# Side-chain replacements in a nanobody designed against a KTSC domain-containing protein

The target was a KTSC domain-containing protein from Bacteroidota.

Target sequence: MGNLFENKTLEISAEGVKIVVSEYTVNDQQVFRLLFSDGRLPLVITRISALSSNLWTSIPQGRQKEAELFGKEISKHLKT

Starting nanobody, numbered sequentially rather than by an antibody scheme: QVQLQESGGGLVQAGGSLRLSCAASGTTVSSYEPGWYRQAPGKQREWVAGILPNGTKIYADFVKGRFTISRDNAKNTVFLQMNSLKPEDTAVYYCNREDVDTWGRLDPWGKGTQVTVSS

Structure prediction before any mutation:
């Protein structure tokens, strides 16, 4: 799976917060790191494509609702 | 073993400036994505600034325009230049790194460096 972003980063907005997303590949797994303008701690999420194209989870687990919300926004920019 | 050590904090009046340093050992500063964090007493730790993989510097809204993150690969050190300081910037400041090869795990937090801004 190749990189989705021309500069390997993407800026999105959700719920009034600007989020800068960086894409990485780790052991053939696409991983995204999110940095938030409101100062919350960075979040790492991944897409579990073997189960569903829209199933997202956080790494480590514990921020699942955020992973689903922001993963949905990121999926609008994904390429196969 | 990676170790990060913060320094450069102190007491400063509102409107003043400080420069924080984060010295790294057991890794090179060019091999990870550095970040600065802070925690005031009784509050949750928050992200302040970082350097993206492409070298772009990004900041939380509450410090944008006042703080500048940088790194010096020759000194293996990351800096946070803090200008126009306000009492609400009072906190212990920490550096850390997020290494995507460890799936976003942060290293153990150091002791940090205290910044106190008087009105």

Nothing was measured in the laboratory, and every structure and outcome was a computational prediction.

Trial 1. E33Y in CDR1 and V100W in CDR3 were made in the starting nanobody, the initial template, and predicted affinity fell sharply. Binder Glu33 had hydrogen-bonded to target Tyr24 and formed a salt bridge with target Arg33, while binder Val100 had rested against the same tyrosine. The variant could not be placed reliably on the target, so charge loss and crowding remained only possible explanations.

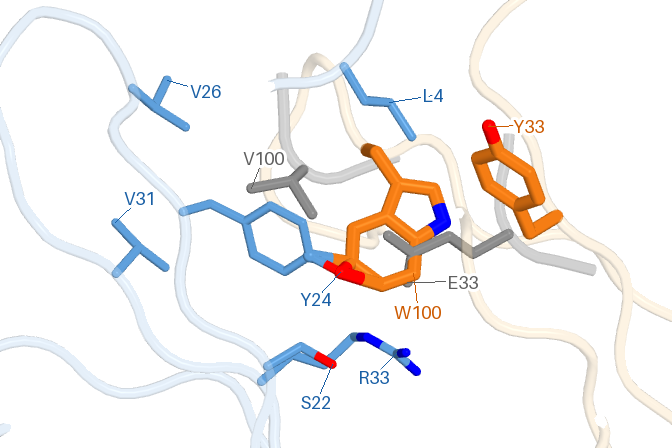
E33Y and V100W near target Tyr24, Val26 and Arg33, with old side chains in gray, new ones in orange and target residues in blue. Each close-up shows one of several predicted models, with close polar atoms joined by dashes; only those that persist from model to model count as bonds in the text.

Trial 2. Pairing E33Y with V100L was predicted to weaken binding, and the template was kept. Binder Leu100 preserved the nonpolar contact with target Tyr24, but Tyr33 found no stable partner. The loss probably arose at binder position 33, where a neutral ring could not reproduce the carboxylate's attraction to target Arg33.

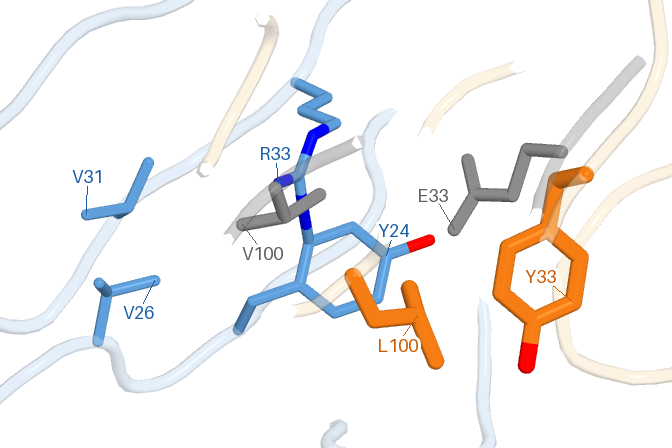
E33Y and V100L beside target Tyr24, Val26, Val31 and Arg33.

Trial 3. The CDR3 replacements D101L and G104N left predicted affinity about the same and were not adopted. Binder Leu101 only grazed target Val26, as the aspartate had, and Asn104 lacked even the glycine's faint contact with target Val44. Both positions appeared too peripheral for these changes to matter.

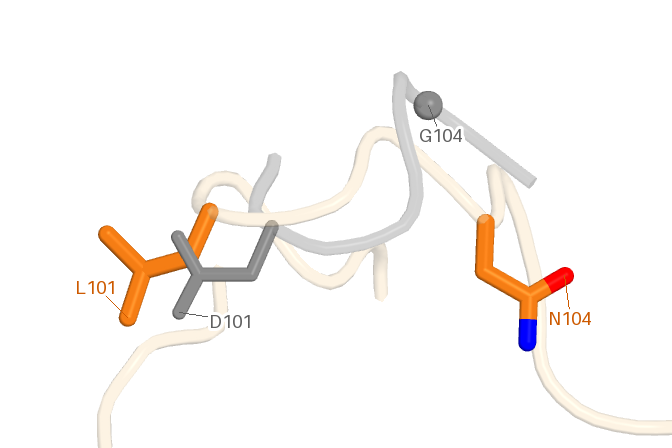
D101L and G104N, with the old binder laid onto the new pose and no target residue near enough to draw.

Trial 4. A variant with N54H in CDR2 and E98Y in CDR3 ranked about level with the template, which was retained. Binder His54 lost the hydrogen bond to the backbone of target Asn7. Binder Tyr98 gave up the salt bridge to target Arg33 but lay against that arginine and Val44. Aromatic packing may have offset these losses, even though binder Glu33 and Pro53 no longer packed against target Tyr24.

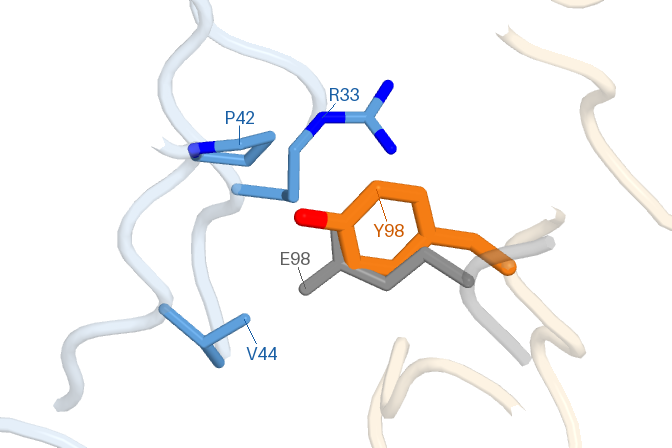
E98Y among target Arg33, Pro42 and Val44.

Trial 5. With E33Q and V100M, the modelled interaction became much weaker than the template's. Binder Gln33 hydrogen-bonded to target Tyr24 and Arg33, and Met100 still met the tyrosine. However, the salt bridge from position 33 was gone, and binder Trp47 lost contact with target Phe36. Because glutamine resembles glutamate in shape, the result suggested that charge mattered, although the methionine may have contributed.

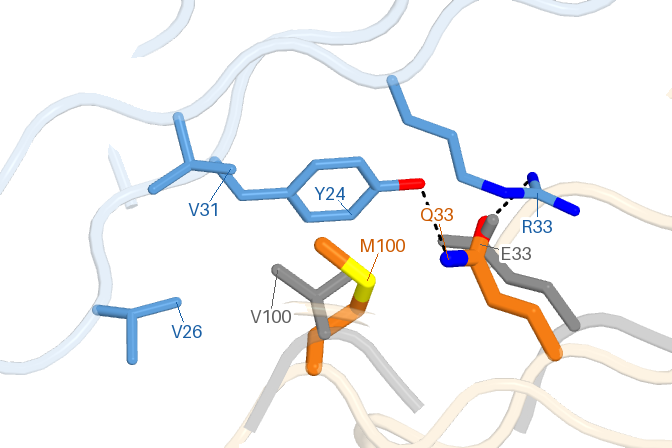
E33Q and V100M with target Tyr24, Val26, Val31 and Arg33.

Trial 6. L52Y and P53S, both in CDR2, lowered predicted affinity. Binder Tyr52 kept the leucine's contacts with target Thr9 and Val20, reached Ser22, Arg33 and Leu35, and hydrogen-bonded to the target backbone. Binder Ser53 largely lost the proline's contact with target Tyr24. That loss, or the cost of accommodating a larger ring, may have outweighed the added contacts.

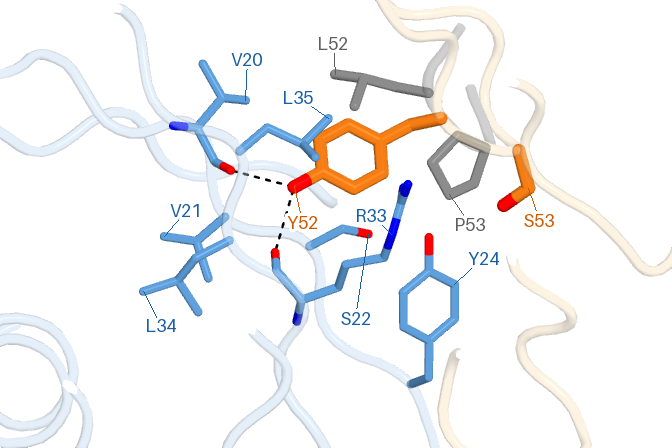
L52Y and P53S near target Val20, Ser22, Tyr24, Arg33 and Leu35.

Trial 7. The combination of L52R and G104R ranked far worse than the template. Binder Arg52 exchanged nonpolar packing for hydrogen bonds to target Ser22 and Tyr24, while Arg104 had no consistent partner. Binder Trp103 shifted from target Gln29 toward Tyr24, Arg33 and Val44, and binder Glu33 and Glu98 lost some packing. Added positive charge plausibly suited the surroundings of target Arg33 poorly.

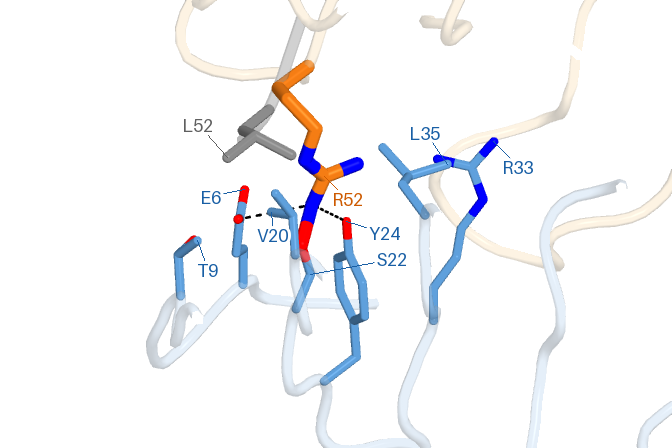
L52R beside target Thr9, Val20, Ser22, Tyr24 and Arg33.

Trial 8. E33Q together with E98Q was predicted to weaken binding greatly. In the template, both glutamates had formed salt bridges with target Arg33, and the replacements removed their charges with little change in size. No dependable pose emerged, so the new contacts were unknown, but the result was consistent with that arginine needing an acidic partner.

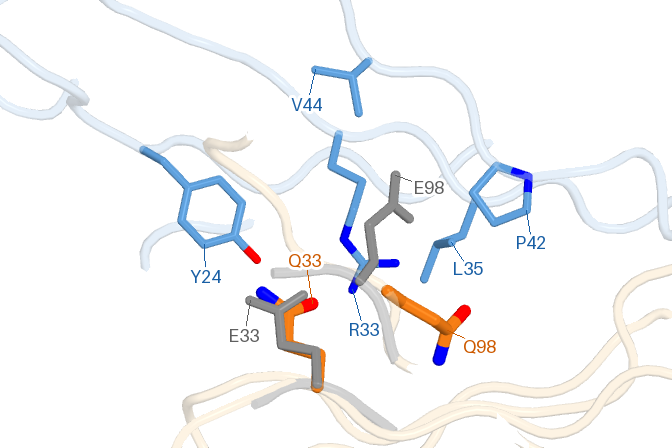
E33Q and E98Q, laid onto the template's pose, near target Tyr24, Arg33 and Pro42.

Trial 9. After E33Y and E98N, predicted affinity was much lower than the template's. Both acidic partners of target Arg33 had again been removed, and again the binder's position was uncertain. A different pair of neutral side chains thus did no better, which supported a role for charge without separating the two positions.

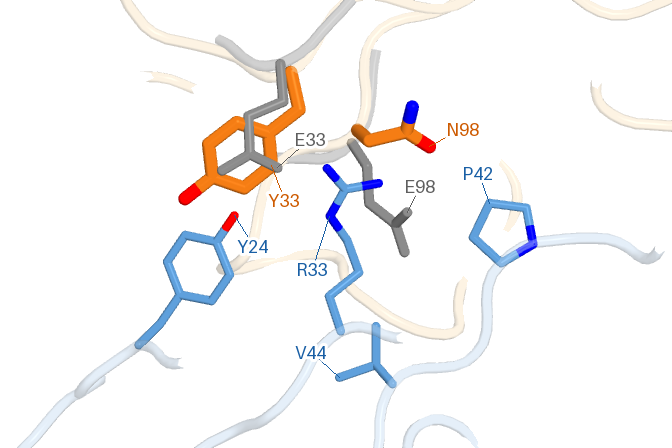
E33Y and E98N, laid onto the template's pose, near target Tyr24, Arg33, Pro42 and Val44.

Trial 10. Combining L52Y with D101W made the modelled interaction weaker. Binder Tyr52 spread across target Thr9, Val20, Ser22 and Leu35 and hydrogen-bonded to the serine, while binder Trp101 settled against target Val26. Binder Pro53, though unchanged, lost its packing against target Tyr24. A bulky residue at position 52 may therefore have displaced its neighbour.

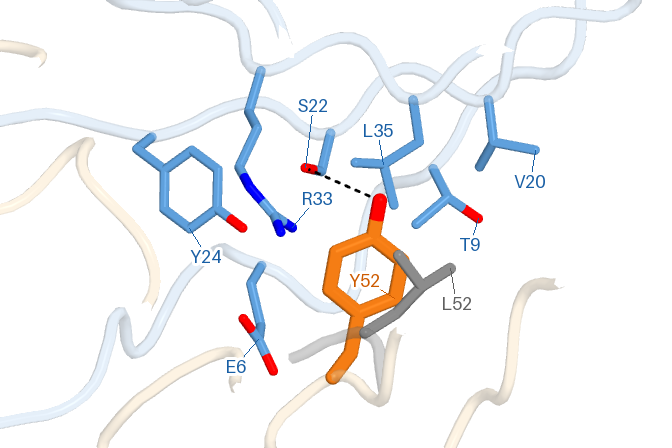
L52Y among target Thr9, Val20, Ser22, Tyr24 and Leu35.

Trial 11. L52W with N54S decreased predicted affinity steeply. Binder Trp52 left target Thr9 and covered Val20, Ser22, Tyr24, Arg33 and Leu35. Binder Pro53 again came away from target Tyr24, and Ser54 did not keep the hydrogen bond to target Asn7. As with tyrosine, the wider footprint may have come at the expense of the CDR2 loop's fit.

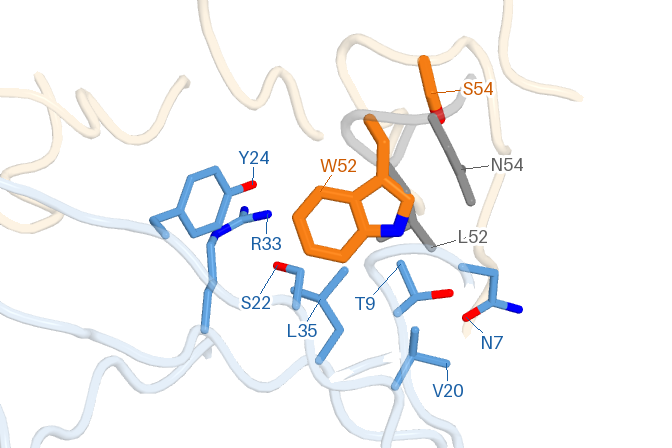
L52W and N54S near target Asn7, Thr9, Val20, Tyr24 and Arg33.

Trial 12. The variant carrying L52Q and E98R ranked far worse than the template. Binder Gln52 hydrogen-bonded to target Ser22 but no longer packed against Thr9 or Val20. Binder Arg98 only brushed target Arg33, Pro42 and Val44, and binder Trp47 separated from target Phe36. Since a neutral tyrosine at position 98 had been tolerated, repulsion between the arginines seemed likelier than loss of the salt bridge alone, with Gln52 possibly adding to the cost.

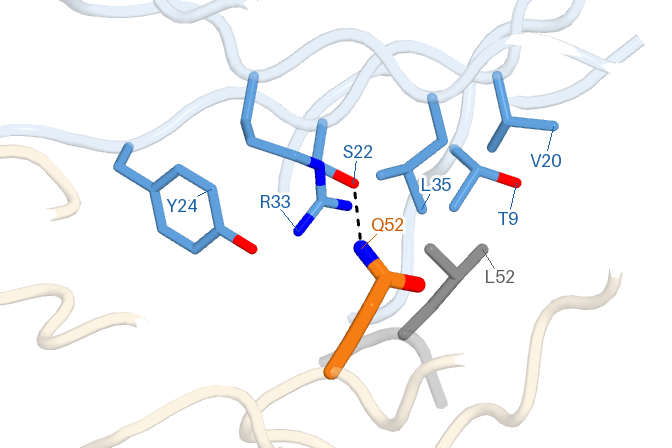
L52Q beside target Thr9, Val20, Ser22 and Leu35.

Trial 13. E33Q and P53L were together predicted to weaken binding. Binder Gln33 kept the hydrogen bond to target Tyr24, and Leu53 leaned on that ring as the proline had. The missing salt bridge to target Arg33 was a plausible cause, along with binder Trp47 losing its packing against target Phe36 and Gly39.

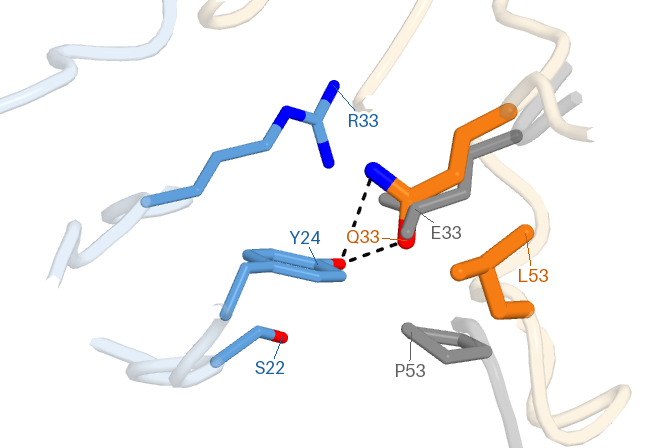
E33Q and P53L with target Ser22, Tyr24 and Arg33.

Trial 14. When E33Y was paired with P53T, the modelled interaction got much weaker. Binder Tyr33 lay against target Tyr24 and Arg33 but supplied neither the hydrogen bond nor the salt bridge. Binder Thr53 made no lasting contact, and framework Phe62 drew away from target Gly39. Packing alone at position 33 appeared insufficient, at least with the proline also gone.

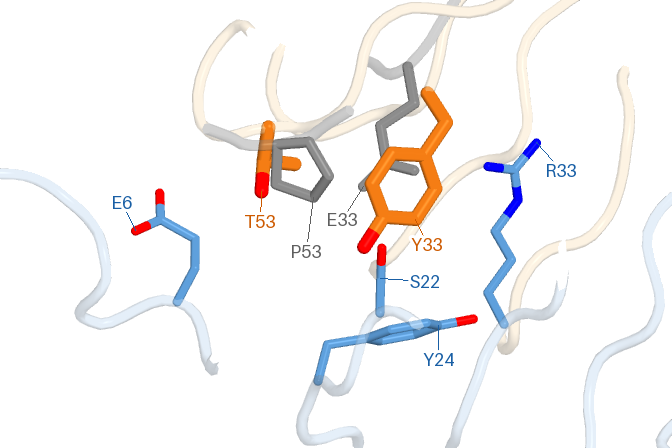
E33Y and P53T near target Glu6, Ser22, Tyr24 and Arg33.

Trial 15. E33V with N54D ranked worse than the template. Binder Val33, short and nonpolar, scarcely reached target Tyr24 and Arg33, and Asp54 lost the hydrogen bond to the backbone of target Asn7. That bond had disappeared without a net penalty in trial 4, making removal of the glutamate the likelier cause.

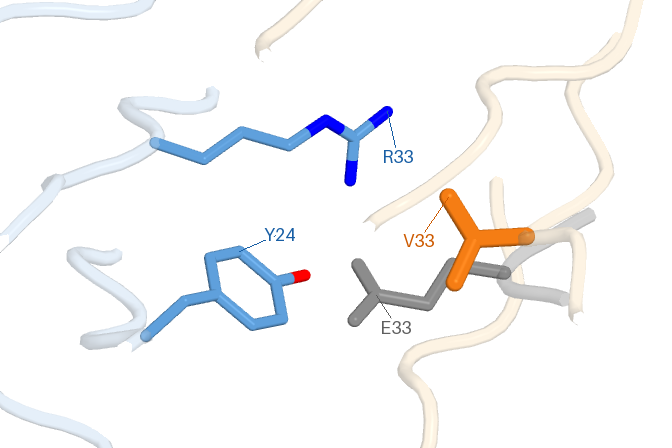
E33V facing target Tyr24 and Arg33.

Trial 16. The CDR2 replacements I51V and N54G left predicted affinity essentially unchanged, so the starting nanobody remained the template. Binder Ile51 had been in marginal contact with target Arg33, whereas Val51 hydrogen-bonded to it through its backbone. Binder Gly54 had no persistent contact. The bond to target Asn7 again seemed dispensable, although the new bond could have compensated.

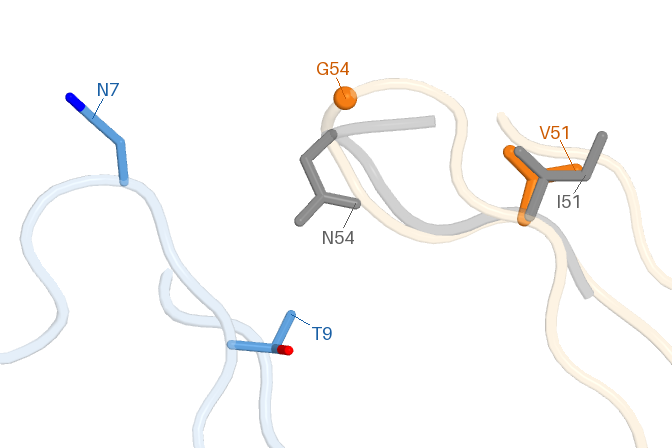
I51V and N54G with target Asn7 and Thr9.

Trial 17. I58V in CDR2 and V100I in CDR3 increased predicted affinity, and this variant became the template. Binder Val58 kept its contact with target Val20 but lost that with Leu35. Binder Ile100 rested on target Tyr24 as the valine had, while binder Glu33 ceased to pack against that ring. The slightly longer isoleucine may have fitted better, but the contacts did not explain the gain, and neither replacement was tested alone.

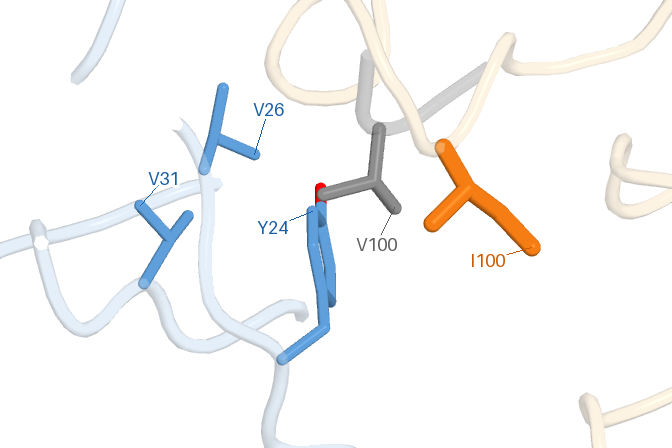
V100I beside target Tyr24, Val26 and Val31.

Trial 18. L52I and W103L, added to the new template, made the modelled interaction stronger and were both carried forward. Binder Leu52 had only skimmed the target in that template, whereas Ile52 packed against target Thr9. Binder Trp103 had contacted target Val26, Gln29 and Ile59, while Leu103 sat among Tyr24, Val26 and Val31. Binder Glu33 also regained its packing against target Tyr24. The smaller leucine plausibly suited this hydrophobic patch, though either replacement could have produced the gain.

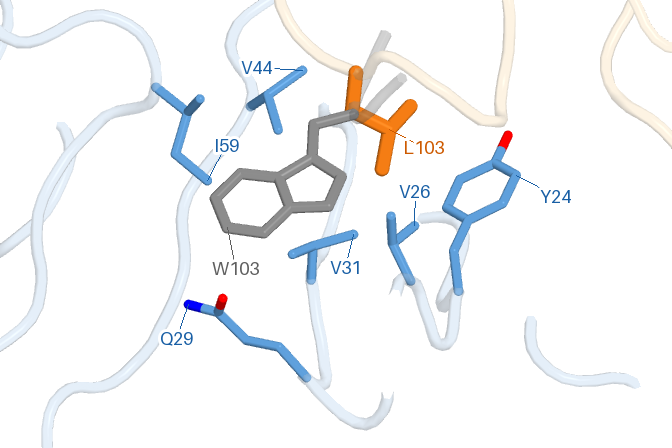
W103L among target Tyr24, Val26, Gln29, Val31 and Ile59.

Trial 19. V58P and L103G gave a far lower predicted affinity than the updated template and were discarded. In that template, binder Val58 lay against both target Val20 and Leu35, which Pro58 hardly reached. Binder Gly103 had no side chain to cover target Tyr24, Val26 and Val31. Framework Asp61 gained a hydrogen bond to target Ser37, while framework Phe62 lost contact with target Gly39. Reduced hydrophobic packing was a likely cause, although proline and glycine could also have altered the backbone.

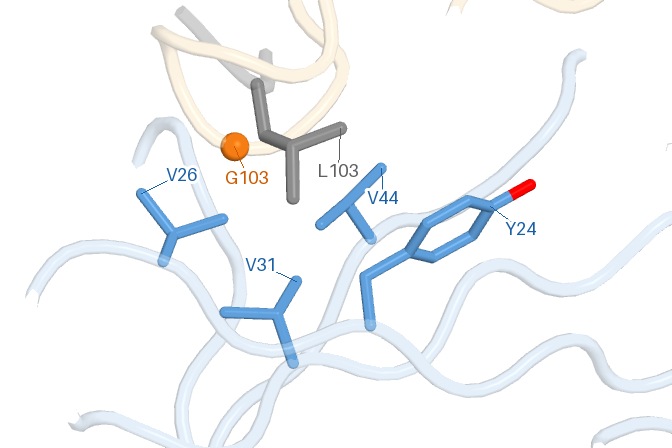
L103G near target Tyr24, Val26, Val31 and Val44.

The best design overall came from trial 18. It carried L52I, I58V, V100I and W103L, ranked better than the starting nanobody and had a confidently predicted interface.

Final sequence: QVQLQESGGGLVQAGGSLRLSCAASGTTVSSYEPGWYRQAPGKQREWVAGIIPNGTKVYADFVKGRFTISRDNAKNTVFLQMNSLKPEDTAVYYCNREDIDTLGRLDPWGKGTQVTVSS

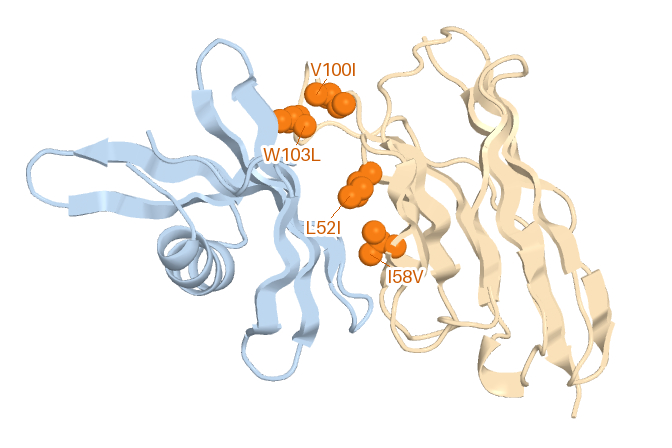
The final complex, with the target in pale blue, the binder in pale orange and the side chains that differ from the start as orange spheres.

Overall, the predictions favored acidic residues facing target Arg33, surrounded by medium-sized nonpolar side chains. In the final design, binder Glu33 hydrogen-bonded to target Tyr24 and packed against Arg33, while binder Glu98 supplied the salt bridge. Every variant lacking Glu33 ranked worse, although each carried a second replacement. Binder position 98 was less strict, accepting tyrosine while Glu33 remained.

Across the target's strands, the favored side chains were aliphatic: binder Ile52 on target Thr9, Val58 on target Val20 and Leu35, Pro53 and Ile100 on target Tyr24, and Leu103 on target Tyr24, Val26 and Val31. The framework completed the interface, with binder Tyr37, Trp47, Asp61 and Phe62 holding the target segment from Leu35 to Pro42 through packing and backbone hydrogen bonds. These framework residues were never replaced, so their preferences remained untested. Binder positions 51, 54, 101 and 104 tolerated some changes without predicted benefit.

The predictions argued against neutralizing binder Glu33, adding positive charge near target Arg33, placing aromatic or long polar residues at binder position 52, and removing the packing at binder positions 58 and 103 together. Large side chains that simply touched more of the target did not raise predicted affinity.